Tuning a nanobody against a DUF600 family protein

Our target is a DUF600 family protein from an unclassified Agarivorans.

Target sequence: MDQNSVELLQKIFEIIDSDLSSKGFDYLRFEYSCLRWDGLGMKECSLTFHDDEGLHEDCSIEDHKIHFLFDDLHREMKDRGEDWKSCFIIFEQGKVKTRFGYEENPPPW

Starting nanobody: QVQLVESGGGLVQVGGSLRLSCVVSGSISSVYAIGWYRQAPGKRREMVADILSDGTEYYAGSVKGRFTISRDNAKKTSYLQMNNVKPEDTGVYYCRLLYFVLYWGQGTQVTVSS

Predicted structure:
């Protein structure tokens, strides 16, 4: 993965972490998904996280810059032949991991 | 490997000021977020202030207007300027660095006395 894409991922991670921390959550694990339907001009993002009080699903991120960062990430990677349709950013055990899927996503409805 | 070392903690009178420092050592790019957390005895650890890689600053409501976070990238150091301190500011202050891996310092004690 090229340096520009790595920096975009770090900035995305920063936004997720800051949103949770500023709301008073001390998360142990999170998963952020970004699903694309380019034929529909649609994108669906979702945050799930776990802390010592349990599981929190369908959380929203207030800083909307995250959506533009995902668009930049997709453009950067697509220009290099990586036209992903899904991106998962997973924090667990103190580390972040990223997973990309290239198959078309099921319809959002 | 990244290491964080806090300093500047100690005893401070109510209404006084104190500046905490966090020195970052190790291999790290300029793209990282760093912040300060605190924990009082018997309480949960809470965020005090964050500064993101783009310079955006966040503060807990309880410290907004009294504390200022800053970063000196050349020195790889973050600062927490604590002004007009209150008894509820007493606790162990940790710096926390986010660079794909979450790093914590060992903490520095701040005690606010009247």
């Amino acid at each position: 993965m090229d340096q520009n894409s790595v920096e975009l991922l770090q900035k995305i991670f920063e936004i997720i972490d800051s949103d949770l921390s500023s709301k008073g959550f001390d998360y142990l694990r999170f998963e952020y998904s970004c699903l694309r339907w380019d034929g529909l001009g649609m994108k669906e993002c979702s945050l799930t996280f776990h802390d010592d009080e349990g599981l929190h699903e369908d959380c929203s991120i207030e800083d909307h810059k995250i959506h533009f960062l995902f668009d930049d990430l997709h453009r950067e990677m697509k220009d290099r032949g990586e036209d992903w349709k899904s991106c998962f950013i997973i924090f667990e055990q103190g580390k972040v991991k990223t997973r990309f899927g290239y198959e078309e996503n099921p319809p959002p409805w | 490997q990244v290491q964080l070392v806090e300093s500047g903690g100690g005893l401070v009178q109510v209404g006084g000021s104190l500046r905490l420092s966090c020195v970052v050592s190790g291999s790290i790019s300029s793209v990282y977020a760093i912040g300060w957390y605190r924990q009082a005895p018997g309480k949960r650890r809470e965020m005090v202030a964050d500064i993101l890689s783009d310079g955006t600053e966040y503060y807990a409501g309880s410290v907004k207007g009294r504390f200022t976070i800053s970063r000196d990238n050349a020195k790889k150091t973050s600062y927490l300027q604590m002004n007009n301190v209150k008894p509820e500011d007493t606790g162990v202050y940790y710096c926390r660095l986010l660079y794909f891996v979450l790093y914590w310092g060992q903490g520095t004690q701040v005690t606010v006395s009247s």

None of these binders has been made or tested; every structure and binding effect is a prediction.

We begin with Val31→Phe, numbering sequentially along each chain. In the nanobody's CDR1, Val31 rests against the target's Glu7 and Gln10. Set against the parent, meaning our best design so far, the variant is predicted to be a roughly equivalent binder. The ring keeps those contacts and also reaches the target's Lys11, but extra hydrophobic bulk seems to earn little on such a polar patch. We keep valine.

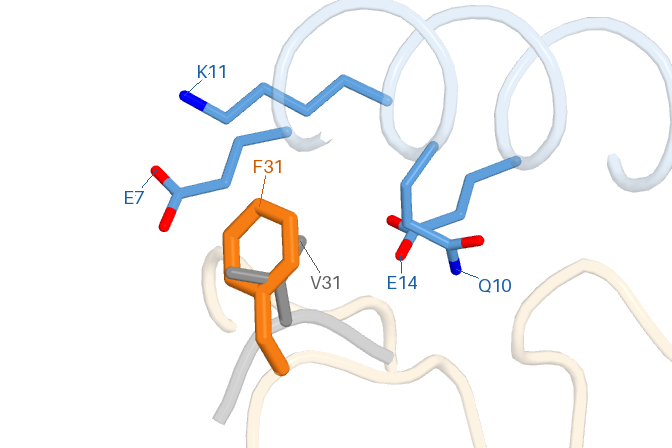
Val31→Phe, with the old side chain in gray, the new one in orange, and target residues Glu7, Gln10, Lys11 and Glu14 in blue. Throughout, dashed lines are the polar contacts of just the one model drawn; some don't hold up in repeat predictions, and the text doesn't count them.

Next is Ser53→Asp, in CDR2. This serine hydrogen bonds to the target's Glu14 through both its backbone and its hydroxyl. In the model, the edit appears to leave the nanobody far worse at binding. No reliable pose emerges, so we can only infer the reason: a small hydrogen bond donor is gone, and a negative charge now faces a glutamate.

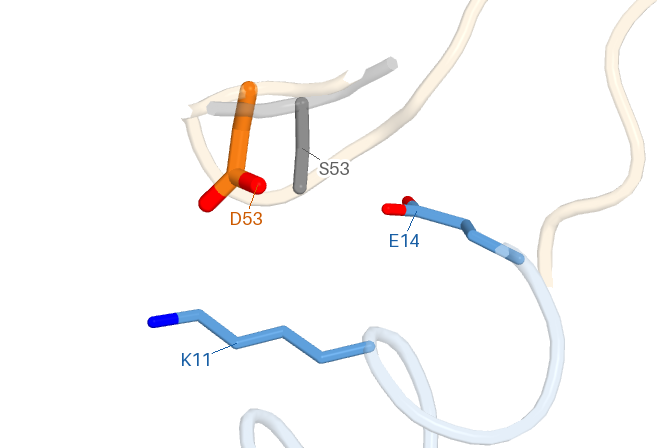
Ser53→Asp beside the target's Lys11 and Glu14.

Now take Ser53→Glu, which puts a longer side chain in place of that same partner of the target's Glu14. The predicted hold is far looser, and the model cannot place the binder with confidence. Extra reach presumably neither replaces the hydroxyl nor escapes the repulsion. Serine stays.

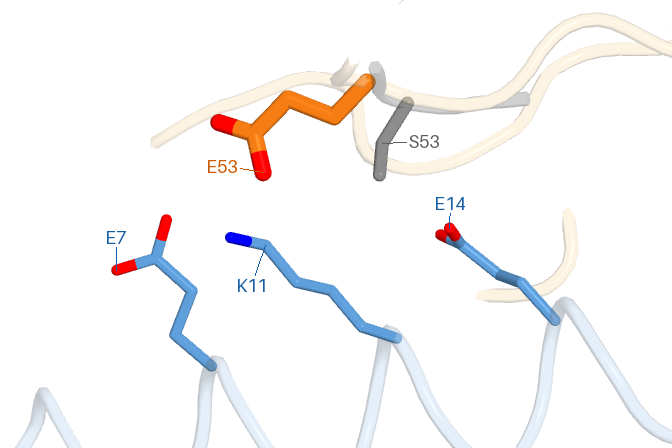
Ser53→Glu with the target's Glu7, Lys11 and Glu14.

We move to CDR3 with Phe100→Pro. Phe100 lies against the target's Val6, Gln10 and Val96, and its backbone hydrogen bonds to Gln10 and to the backbone of Val96. Compared with the parent, this design is predicted to be a much weaker binder. Its pose is uncertain, but proline has neither an aromatic ring nor a backbone NH, so both packing and backbone pairing could suffer.

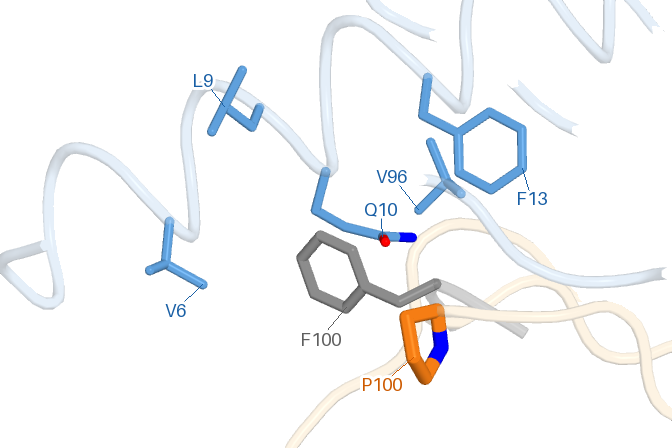
Phe100→Pro laid onto the parent's pose, among the target's Val6, Leu9, Gln10, Phe13 and Val96.

Back in CDR1, we have Ala33→Ile. The alanine touches only the target's Glu14. In the model, this edit leaves the nanobody better at binding. Isoleucine spans Glu14, Asp17 and Ser18 on the target's helix, probably filling space that a methyl group leaves empty. Among other adjustments, the target's Ser21 trades its hydrogen bond with the binder's Tyr37 for one with the binder's Asp50. This design becomes the parent.

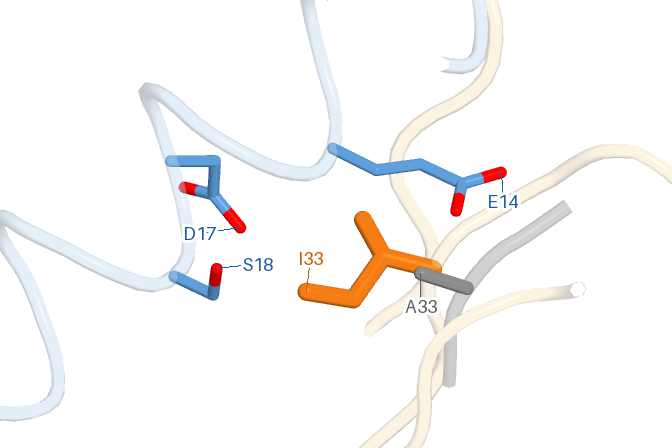
Ala33→Ile with the target's Glu14, Asp17 and Ser18.

On that background comes Phe100→Leu. Here the ring sits against the target's Val6 and Phe13, while the backbone pairs with Val96. The effect on the computed hold? Far looser. Leucine keeps the backbone pairing and adds a backbone hydrogen bond to the target's Gln10, but loses the packing against Val6 and Phe13. Being hydrophobic is apparently not enough here.

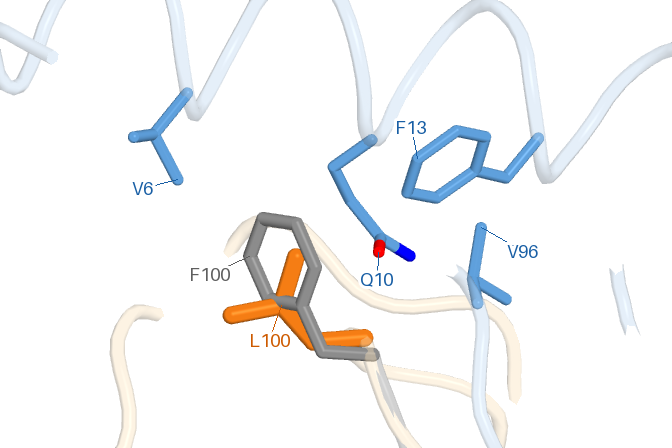
Phe100→Leu among the target's Val6, Gln10, Phe13 and Val96.

Tyr58→Leu edits a CDR2 residue that covers the target's Ser18 and Ser22. Set against the parent, the variant is expected to be a far weaker binder. Leucine reaches only Ser18. The binder's Ile33 also loses touch with that serine, and its Asp50 no longer bonds to the target's Ser21, which suggests that the long, flat tyrosine helps seat its neighbors along the helix.

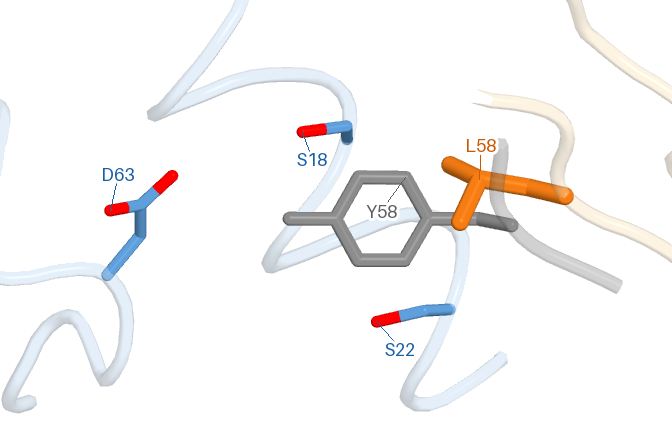
Tyr58→Leu with the target's Ser18, Ser22 and Asp63.

Consider Phe100→Ile, which puts a beta-branched side chain where the ring meets the target's Val6 and Phe13. In the model, the nanobody appears much worse at binding. We have no trustworthy pose to inspect, but a short, branched group plausibly cannot cover the same surface as the ring.

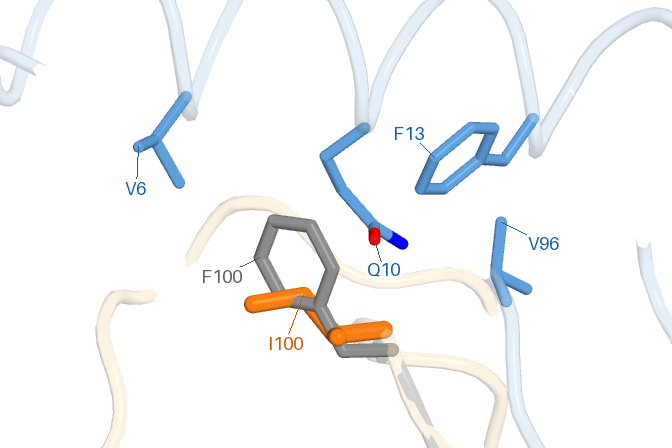
Phe100→Ile with the target's Val6, Gln10, Phe13 and Val96.

One step along CDR3 is Val101→Glu. The valine only grazes the target's Gly94 and Lys95. With this edit, the predicted hold is tighter. Glutamate lies along Lys95 and forms a salt bridge with it, so the likely gain comes from giving a nearly idle position a complementary charge. Our parent now carries Ala33→Ile + Val101→Glu.

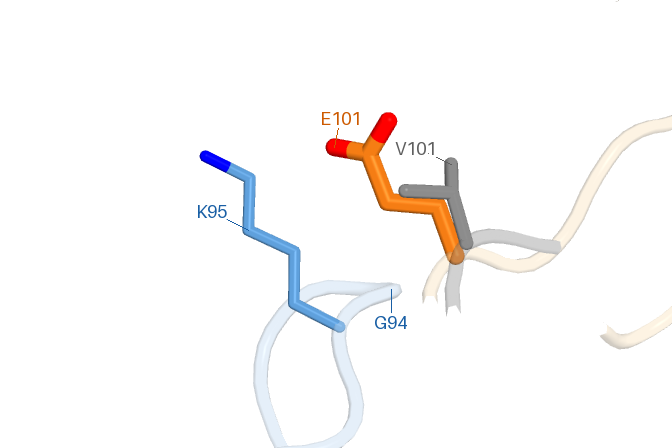
Val101→Glu beside the target's Gly94 and Lys95.

Also in CDR3 is Leu98→Asn. The leucine contacts both Asp17 on the target's helix and Phe91 on one of its strands. Relative to the parent, this design is predicted to be a far weaker binder, and its placement is unresolved. Asparagine is similar in size but polar, and burying an amide beside an aromatic ring probably costs more than it returns.

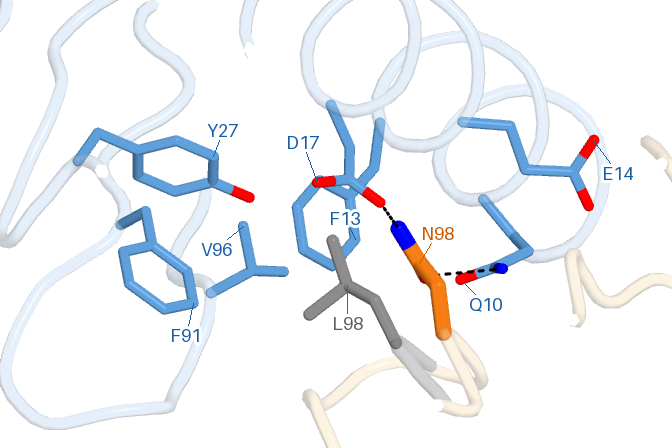
Leu98→Asn amid target residues including Phe13, Asp17, Tyr27 and Phe91.

Next door we have Tyr99→Pro, replacing a tyrosine that leans on the target's Gln10. The edit leaves the modelled nanobody far worse at binding. It adopts a different pose, with the proline against the target's Phe88. Losing the large side chain, constraining the backbone, or both may undo the original fit of CDR3.

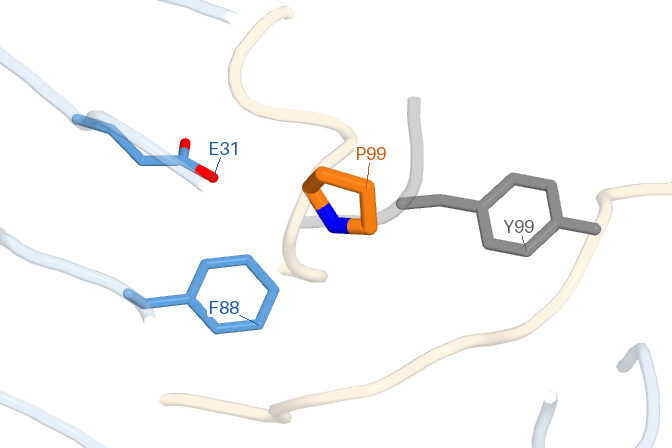
Tyr99→Pro, with the parent laid onto the new pose, near the target's Glu31 and Phe88.

We return to CDR2 for Ser53→Leu, offering the target's Glu14 an uncharged, hydrophobic neighbor in place of its hydrogen bond partner. The expected hold is much looser, with no dependable pose. Charge repulsion therefore cannot explain every result at this position. What aspartate, glutamate and leucine share is greater bulk and the lack of a hydroxyl, and either may matter.

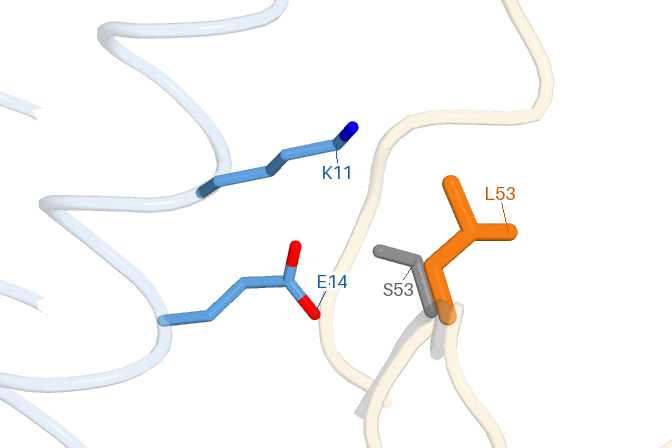
Ser53→Leu laid onto the parent's pose, beside the target's Lys11 and Glu14.

Phe100→Tyr adds just a hydroxyl to the ring, which in this parent touches the target's Val6, Gln10 and Phe13. Against the parent, the variant is computed to be a much weaker binder. Tyrosine hydrogen bonds to the backbone of Val6 and keeps the pairing with the target's Val96, but loses Phe13. The binder's Ile33, Tyr58 and Leu98 also give up some packing. Accommodating the hydroxyl seems to disturb the fit more than the new bond repays.

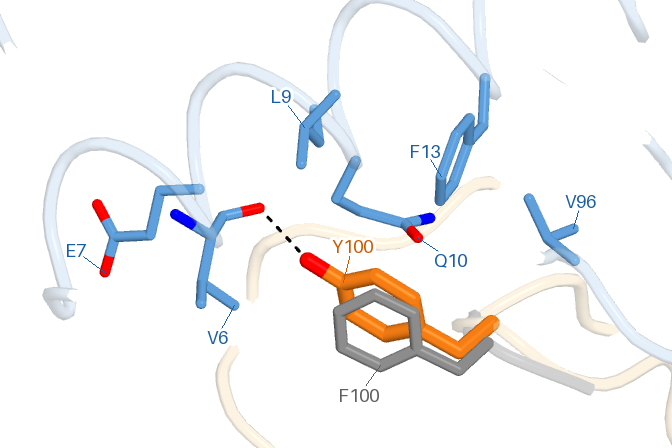
Phe100→Tyr among target residues including Val6, Gln10, Phe13 and Val96.

Ile33→Ala restores the starting residue while keeping Glu101. The isoleucine it replaces touches the target's Glu14, Asp17 and Ser18. In the model, this leaves the nanobody far worse at binding. Alanine contacts only Glu14, adding a backbone hydrogen bond there, and the binder loses its links from Asp50 to the target's Ser21 and from Arg45 to the target's Asp26. That supports the idea that bulk here seats the wider interface.

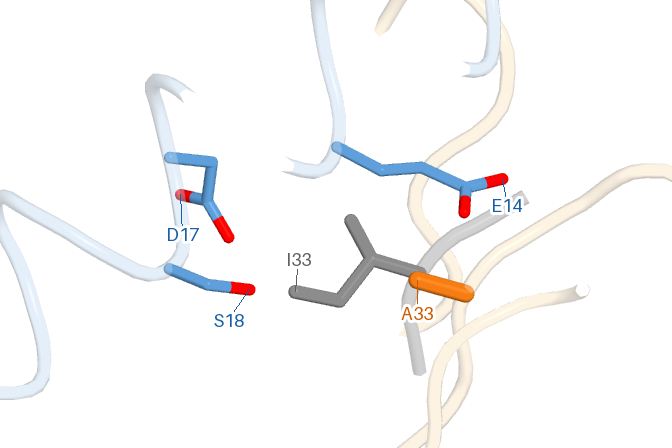
Ile33→Ala with the target's Glu14, Asp17 and Ser18.

Tyr99→Ala removes the ring that meets the target's Gln10, without proline's backbone constraint. The predicted hold becomes far looser. Alanine scarcely reaches the target, the pose shifts, and contacts with the target's Ser22, Asp26 and Phe91 drop away. Taken with the proline result, this suggests that the tyrosine side chain itself helps position the loop.

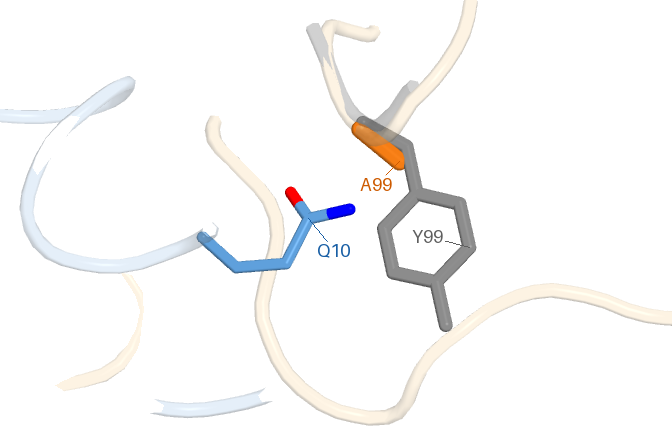
Tyr99→Ala beside the target's Gln10.

With Glu101→Ser, a small, neutral polar residue replaces the salt bridge partner of the target's Lys95. Set against the parent, this design is predicted to be a far weaker binder. Like valine before it, serine only brushes the target's Gly94 and Lys95. Polarity alone seems insufficient; glutamate probably contributes through both reach and charge.

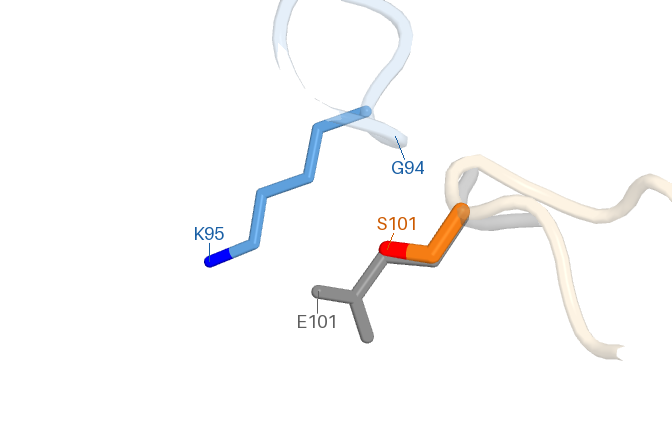
Glu101→Ser with the target's Gly94 and Lys95.

Phe100→Met puts a flexible hydrophobic chain where the ring contacts the target's Val6, Gln10 and Phe13. The modelled nanobody comes out much worse at binding. Methionine retains Phe13 and the backbone pairing with the target's Val96, but no longer packs against Val6 or Gln10, and the binder's Glu101 loses its salt bridge. A flexible chain apparently reproduces only part of what the ring does. The parent stands.

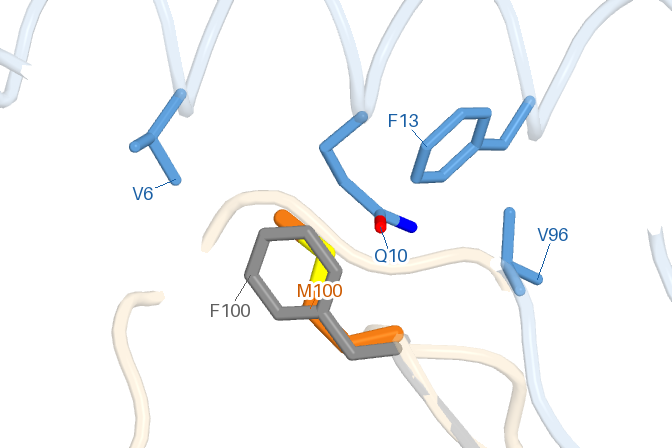
Phe100→Met among the target's Val6, Gln10, Phe13 and Val96.

Our best design, then, is Ala33→Ile + Val101→Glu. It is predicted to bind far better than the starting nanobody, and its interface is modelled with confidence.

Final sequence: QVQLVESGGGLVQVGGSLRLSCVVSGSISSVYIIGWYRQAPGKRREMVADILSDGTEYYAGSVKGRFTISRDNAKKTSYLQMNNVKPEDTGVYYCRLLYFELYWGQGTQVTVSS

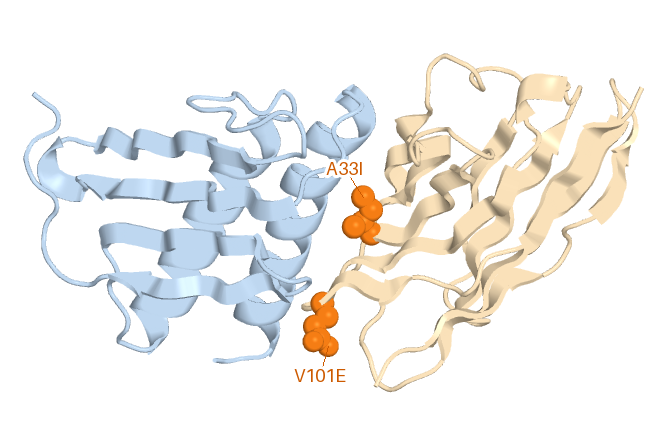
The final complex, with the target in pale blue, the binder in pale orange, and the side chains from Ala33→Ile + Val101→Glu as orange spheres.

So what does this target want? Where its helix meets its strands, the predictions favor a CDR3 that combines close packing with backbone pairing, from binder positions 100 and 102 to the target's Val96 and Gly94. They favor a hydrophobic leucine at 98, a large tyrosine at 99, an unadorned phenyl ring at 100, and an acidic side chain at 101 long enough to meet the target's Lys95.

Along the helix, they favor a space-filling isoleucine at binder position 33, a small hydroxyl at 53 for the target's Glu14, and a tyrosine at 58 across the target's Ser18 and Ser22. The binder's Arg44, Arg45 and Arg96 form modelled salt bridges with the target's Asp52, Asp26 and Asp17, respectively, although no edit tests their worth.

As for what to avoid, the predictions argue against acidic or bulky residues at binder position 53, a polar amide at 98, proline at 99 or 100, and smaller side chains at 33, 58, 99 or 101. A ring at 31 brings no evident benefit. And at 100, even substitutions that look conservative, whether aliphatic residues or tyrosine, carry a large predicted cost.